User: The target is odorant-binding protein 49 from Bradysia: MKSICFLLSLLLINSPKLVIGDGDDDAASILKKCQIEVDAPDEEVKLIVDKKMPTSRIGFCLLTCLYEHAGIIEDGQFVVENLNKLIGGSDGGSVGGRMAKQFIKEVTKDCKDVRNDDKCYLSRDIVLCAAESISKHASLLKEL

The starting nanobody, numbered sequentially along its chain, is: EVQLVESGGGLVQAGGSLRLSCVASGIGANLDSMAWYRQPPGNERDWVATIVYGYTSYADSVKGRFTVSRDNAKNTLYLQMNSLEPEDTATYYCWDLFSNIWGQGTLVTVSS

Predicted structure:
């Protein structure tokens, strides 16, 4: 399994799979609720299910809604300290868990000041900053 | 599955220019989140540049000399390398961020 794909998927679309204390519904219910709320077309939902970057503002509105349920975005602001709650494994001893923890640490350091007045594009800017941060440290993935 | 094939490497004199290509193919292939790395002889792979949805960033050692671009119609990522220096000698790899798939690399040799 590709740990970086899993980590990026956690950052892009799988926030509801990681319990951070907000949203008591399962991931499928939250995605459906967000799709209705932002009026997202099925093709943008499919991108998120397939763990791919949205291609439109509406897709980023959908991602922002998911991030709000996960506590990554609160009141239009990036809550960087909540990124560590995206890690599915609390076991820091596994290779995947240690790598995810390392990448979250670097992303937190690099992206703590990400802001955007348009909350839909805030999710985009979070993903872009995280992707850049991860791409600079791909040497941590040599084991894969 | 994603496949990446680099090309365009070769021998070039210092001060010269070269354009590398990375052709992406396979199910799920796209050019939205890609990076270039290089591995100098006897050294580890070093990050060169990233493109994510048109947003580009570059290692300090290549800023102003290298430019990443893409042609979605050809599923091809480019690295334009200008003002080449002997220190740019390396095997260059493209990398797909989401799939963590690497190409096989293309060798660039910059002679003084």
């Amino acid at each position: 399994m590709k740990s970086i794909c899993f980590l990026l998927s956690l950052l892009l679309i799988n926030s509801p799979k990681l319990v951070i204390g907000d949203g008591d519904d399962d991931a499928a219910s939250i995605l459906k609720k967000c799709q209705i709320e932002v009026d997202a077309p099925d093709e943008e939902v499919k991108l998120i299910v397939d763990k791919k970057m949205p291609t439109s503002r509406i897709g980023f509105c959908l991602l922002t809604c998911l991030y709000e349920h996960a506590g990554i975005i609160e009141d239009g602001q990036f809550v960087v300290e909540n990124l560590n709650k995206l890690i599915g494994g609390s076991d820091g001893g596994s290779v995947g868990g240690r790598m995810a923890k390392q990448f979250i640490k670097e992303v937190t350091k690099d992206c703590k000041d990400v802001r955007n007045d348009d909350k839909c594009y805030l999710s985009r800017d979070i993903v872009l900053c995280a992707a850049e941060s991860i791409s600079k440290h791909a040497s941590l993935l040599k084991e894969l | 599955e994603v496949q990446l094939v680099e090309s365009g490497g070769g021998l070039v004199q210092a001060g010269g220019s070269l354009r590398l290509s990375c052709v992406a193919s396979g199910i799920g292939a796209n050019l939205d989140s890609m990076a270039w790395y290089r591995q100098p002889p006897g050294n580890e792979r070093d990050w060169v540049a990233t493109i994510v949805y048109g947003y580009t960033s570059y290692a300090d050692s290549v800023k102003g000399r290298f430019t990443v671009s893409r042609d979605n119609a050809k599923n091809t990522l480019y690295l334009q390398m200008n003002s080449l220096e002997p220190e740019d000698t390396a095997t260059y790899y493209c990398w797909d961020l989401f799939s963590n798939i690497w190409g096989q690399g293309t060798l660039v040799t910059v002679s003084s």

Reply: All structures and binding effects here come from computation, not experiment.

User: What do the nanobody mutations Gly28Asp and Asn100Asp do?

Reply: Gly28 in CDR1 has no steady target contact, while Asn100 in CDR3 rests against target Lys2 and Leu141. The mutant ranks far worse, so the starting design remains the reference. No reliable pose emerges to show which added negative charge might matter.

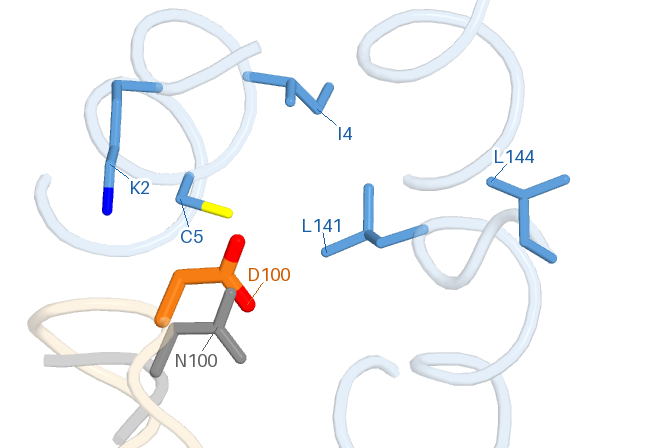
Asn100Asp is shown near target Lys2 and Leu141, with the old side chain gray, the new one orange and target residues blue. Throughout, dashed lines are the polar contacts of just the one model drawn; the discussion ignores those that don't recur across predictions.

User: What about Leu31Thr with Asn100Leu?

Reply: Leu31 in CDR1 lacks a steady partner, and Asn100 meets target Lys2 and Leu141. Predicted binding is about the same, and the reference stays. In a shifted pose, Leu100 reaches target Met99, but binder Tyr37 and Ser57 each lose a hydrogen bond, perhaps offsetting that hydrophobic contact.

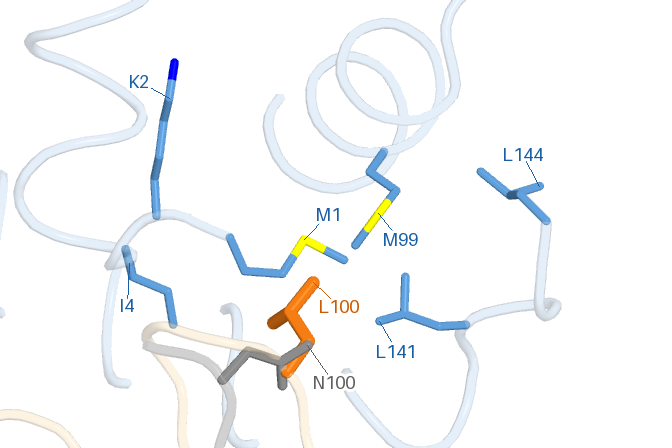
Asn100Leu is shown with target Lys2, Met99 and Leu141.

User: And Thr50His with Ser57Ile?

Reply: These CDR2 residues hydrogen-bond to target Ser135 and Glu132, respectively. The mutant is a poorer predicted binder and is dropped. Its placement is uncertain, but removing both small hydroxyl side chains plausibly spoils the match to this polar helix surface.

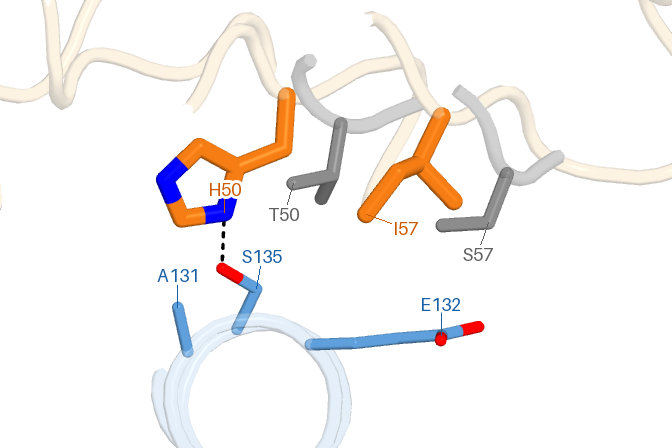
Thr50His and Ser57Ile appear beside target Glu132 and Ser135.

User: How does Asn100Ser with Ile101Gly fare?

Reply: Asn100 touches target Lys2 and Leu141, while its neighbor Ile101 makes no lasting contact. The ranking is essentially unchanged, so neither mutation is kept. The pose moves, with Ser100 grazing target Lys2 and Cys5 and binder Trp95 trading target Ser135 for Ile4. Asparagine seems dispensable here.

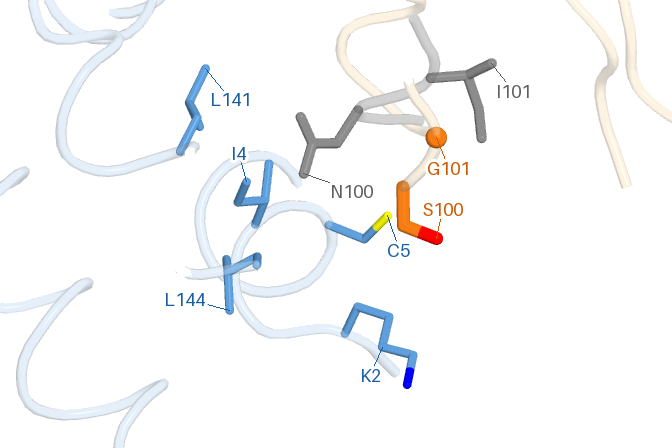
Asn100Ser and Ile101Gly are drawn with target Lys2, Cys5 and Leu141.

User: What happens with Val52Ala and Phe98Trp?

Reply: Val52 in CDR2 lies against target Leu128 and Ala131, and Phe98 in CDR3 against target Leu12. The predicted effect is neutral, leaving the reference in place. Ala52 hardly reaches those partners, whereas Trp98 meets target Leu8 and Lys51, so losses and gains may cancel.

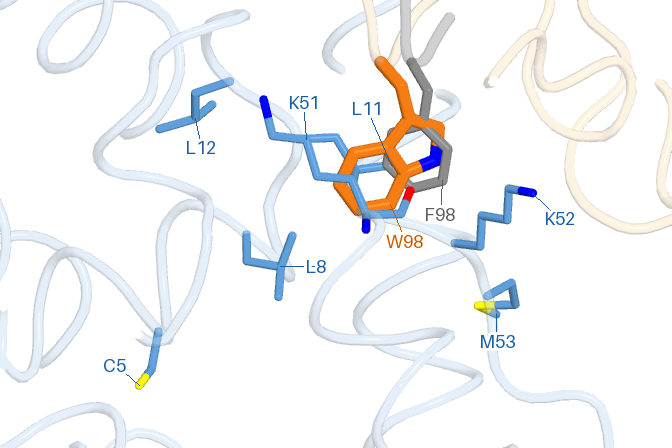
Phe98Trp is shown among target Leu8, Leu12 and Lys51.

User: And Phe98Glu with Asn100Leu?

Reply: Phe98 contacts target Leu12, and Asn100 target Lys2 and Leu141. This mutant ranks about level with the reference and is not adopted. The pose shifts: Glu98's backbone hydrogen-bonds to target Ser3, and Leu100 touches target Ser3 and Leu141. Lost hydrogen bonds to target Glu132 and Ala138 may balance this.

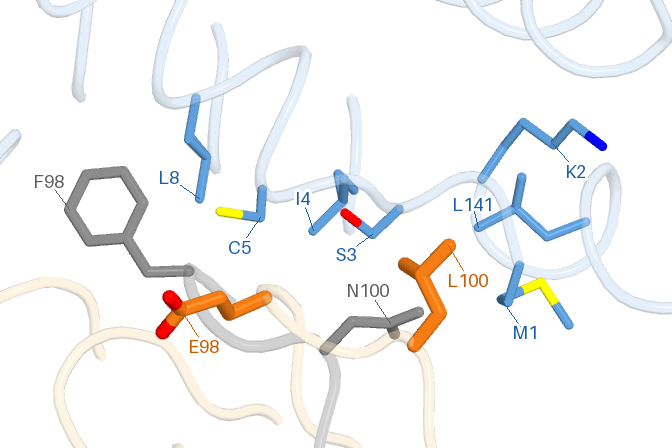
Phe98Glu and Asn100Leu appear with target Ser3 and Leu141.

User: What about Ser99Pro with Asn100Leu?

Reply: Ser99 in CDR3 has no regular partner, while Asn100 leans on target Lys2 and Leu141. Predicted binding is far weaker, and the pair is discarded. No dependable pose is found. Since Leu100 is tolerated in other pairings, proline is the likelier cause, perhaps by restricting the loop's backbone.

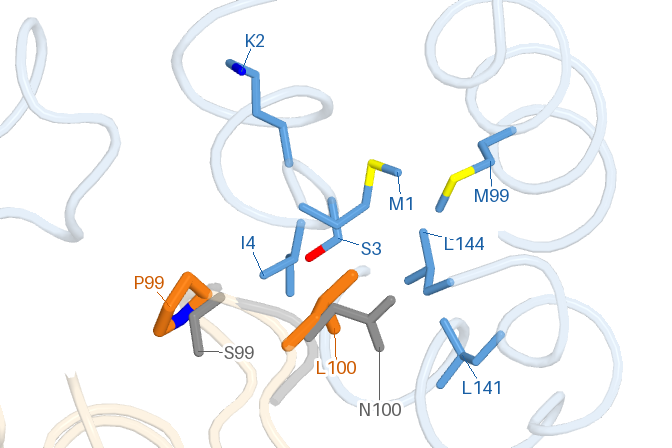
Ser99Pro and Asn100Leu are shown with target Lys2, Met99 and Leu141.

User: How about Val52Asn with Tyr55Ser?

Reply: Both CDR2 residues touch target Leu128, and Val52 also meets target Ala131. By the model, the mutant is much less likely to bind, so the reference holds. It cannot be placed confidently, but small polar side chains probably cover this hydrophobic patch poorly.

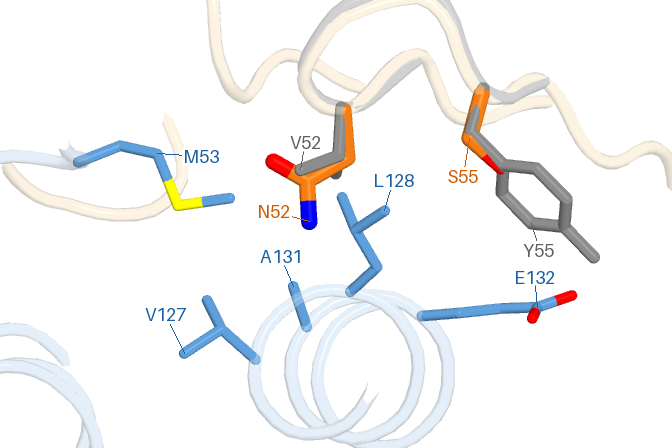
Val52Asn and Tyr55Ser are laid onto the reference pose near target Leu128 and Ala131.

User: What do Leu31Thr and Phe98Met do?

Reply: Leu31 has no stable contact, and Phe98 sits against target Leu12. The mutant is a better predicted binder and becomes the reference. Thr31 also lacks a partner, and Met98 only brushes target Ser9, Leu10 and Lys51. Binder Trp47 gains packing against target Glu132 and Ser135, while binder Ser57 loses its hydrogen bond and Val52 leaves target Ala131. The framework packing may help, but neither mutation can be credited alone.

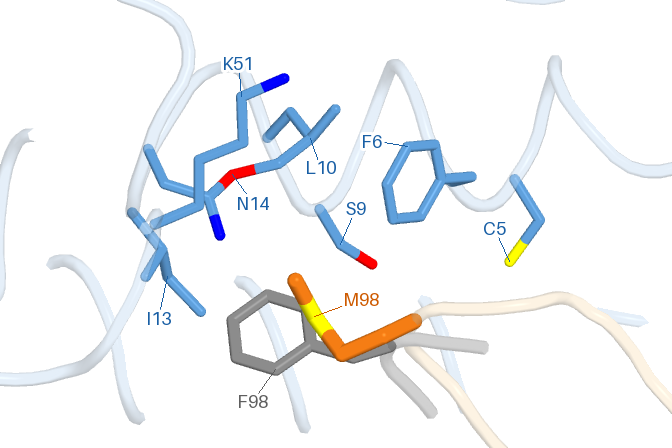
Phe98Met is drawn with target Ser9, Leu10 and Lys51.

User: And Ser57Asp with Ser99Asp?

Reply: Ser57 now rests against target Glu132, and Ser99 has no steady contact. The predicted effect is strongly negative, so both serines stay. The pose is unresolved, though repulsion between Asp57 and target Glu132 is plausible, and Asp99 may contribute.

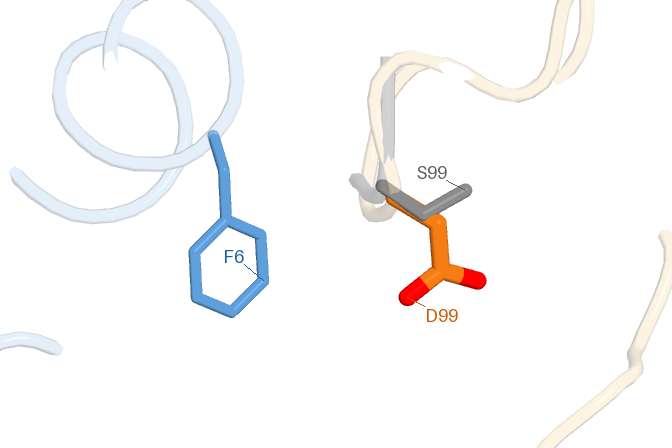
Ser99Asp is laid onto the reference pose near target Phe6.

User: What happens with Gly54Pro and Met98Phe?

Reply: Gly54 in CDR2 makes no lasting contact, while Met98 skims target Ser9, Leu10 and Lys51. The mutant ranks far better and is the new reference. The restored Phe98 lies against target Leu8 and Lys51. Pro54 has no steady partner, but binder Asp32 gains a salt bridge to target Lys52, and binder Val52 replaces Tyr53 against target Met53. Proline may stiffen CDR2 in a useful shape, although its effect is not isolated.

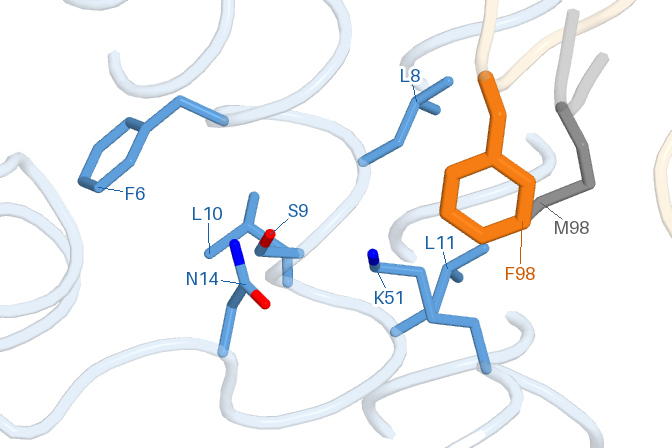
Met98Phe is shown with target Leu8, Ser9 and Lys51.

User: How does Val52Ile with Tyr55Leu fare?

Reply: Val52 touches target Met53, and Tyr55 spans target Met53, Arg124 and Leu128. Predicted binding is much weaker, so neither mutation carries forward. Ile52 adds target Ala131, but Leu55 loses target Met53, and packing against target Lys51 and Lys52 disappears. The broad tyrosine ring may help seat the binder against that target loop.

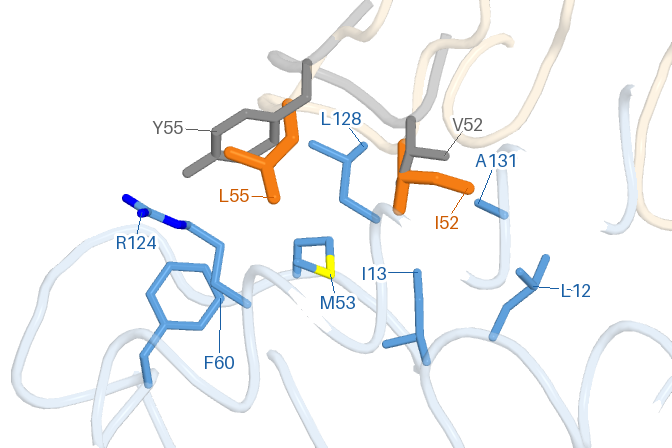
Val52Ile and Tyr55Leu appear among target Met53, Arg124, Leu128 and Ala131.

User: What about Tyr55Ile with Asn100Tyr?

Reply: Tyr55 covers target Met53, Arg124 and Leu128, while Asn100 now meets target Ile4. This is a far poorer predicted binder, and the reference stands. The pose shifts, Ile55 keeps only target Leu128, and Tyr100 reaches target Met99 and Leu144. Losing the ring at 55 is again a suspect, though bulk at 100 could also matter.

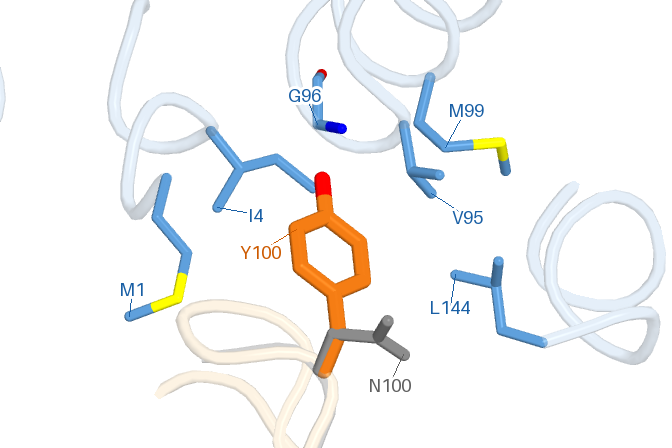
Asn100Tyr is shown near target Ile4, Met99 and Leu144, with the old binder laid onto the new pose.

User: And Thr50Arg with Trp95Phe?

Reply: Thr50 hydrogen-bonds to target Ser135, and Trp95 in CDR3 presses against target Ile4 and Ala138. The mutant ranks far worse and is set aside. The model settles on no convincing pose. Arginine may crowd a site suited to threonine, while phenylalanine offers less packing surface than tryptophan.

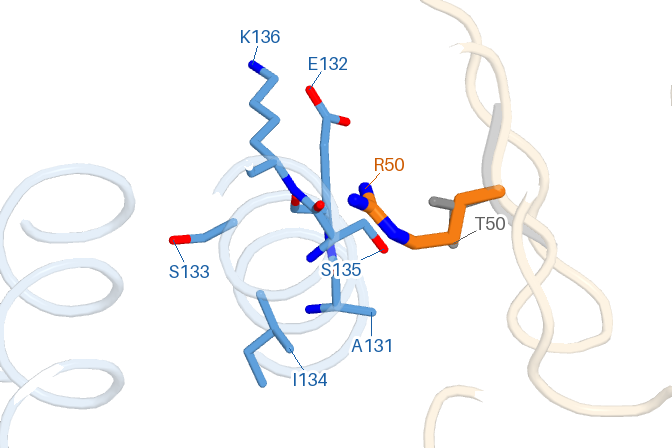
Thr50Arg is laid onto the reference pose beside target Glu132 and Ser135.

User: What do Val52Leu and Asn100Asp do?

Reply: Val52 contacts target Met53, and Asn100 target Ile4. Predicted binding hardly changes, so the reference is retained. Leu52 reaches target Met53, Leu128 and Ala131, while Asp100 only grazes target Met1 and Leu141, possibly an even trade. Tolerance of Asp100 here casts suspicion on Gly28Asp in the first mutant, although the backgrounds differ.

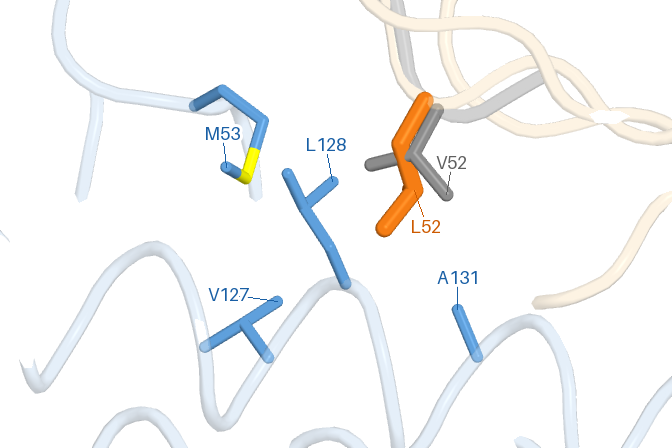
Val52Leu is drawn with target Met53, Leu128 and Ala131.

User: Which design ranks best overall, and what does this target want?

Reply: The best carries Leu31Thr and Gly54Pro and ranks far better than the start: EVQLVESGGGLVQAGGSLRLSCVASGIGANTDSMAWYRQPPGNERDWVATIVYPYTSYADSVKGRFTVSRDNAKNTLYLQMNSLEPEDTATYYCWDLFSNIWGQGTLVTVSS

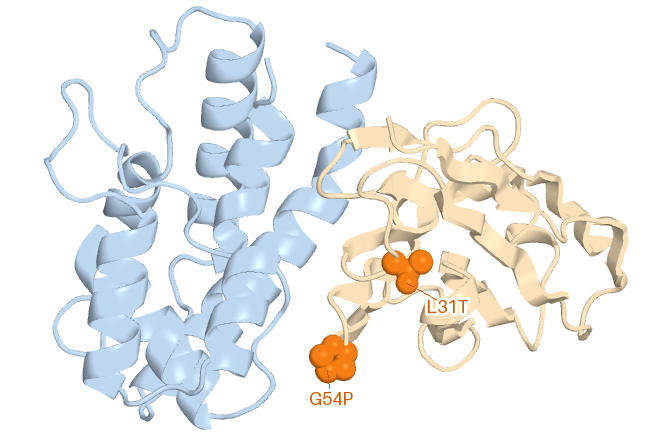
The final complex shows the target in pale blue and the binder in pale orange, with the Leu31Thr and Gly54Pro side chains as orange spheres.

Its interface is confidently predicted, yet neither changed residue steadily touches the target, suggesting an indirect benefit through loop shape.

The predictions favor aromatic binder residues along the target's helical surface: framework Tyr37 and Trp47 around target Ser135, and Trp95 against target Ile4 and Ala138. They also favor a small hydroxyl at binder position 50, bonding to target Ser135. Tyr55 and a hydrophobic residue at 52 cover the patch formed by target Met53, Arg124 and Leu128, while acidic Asp32 pairs with target Lys52. Binder Leu97 and Phe98 cover target Leu8, though positions 98 and 100 accept varied side chains.

The predictions disfavor replacing binder Tyr55, enlarging Thr50, putting proline at 99, or introducing aspartates at 57 and 99 together. Each warning rests on paired mutations, so individual blame remains an inference.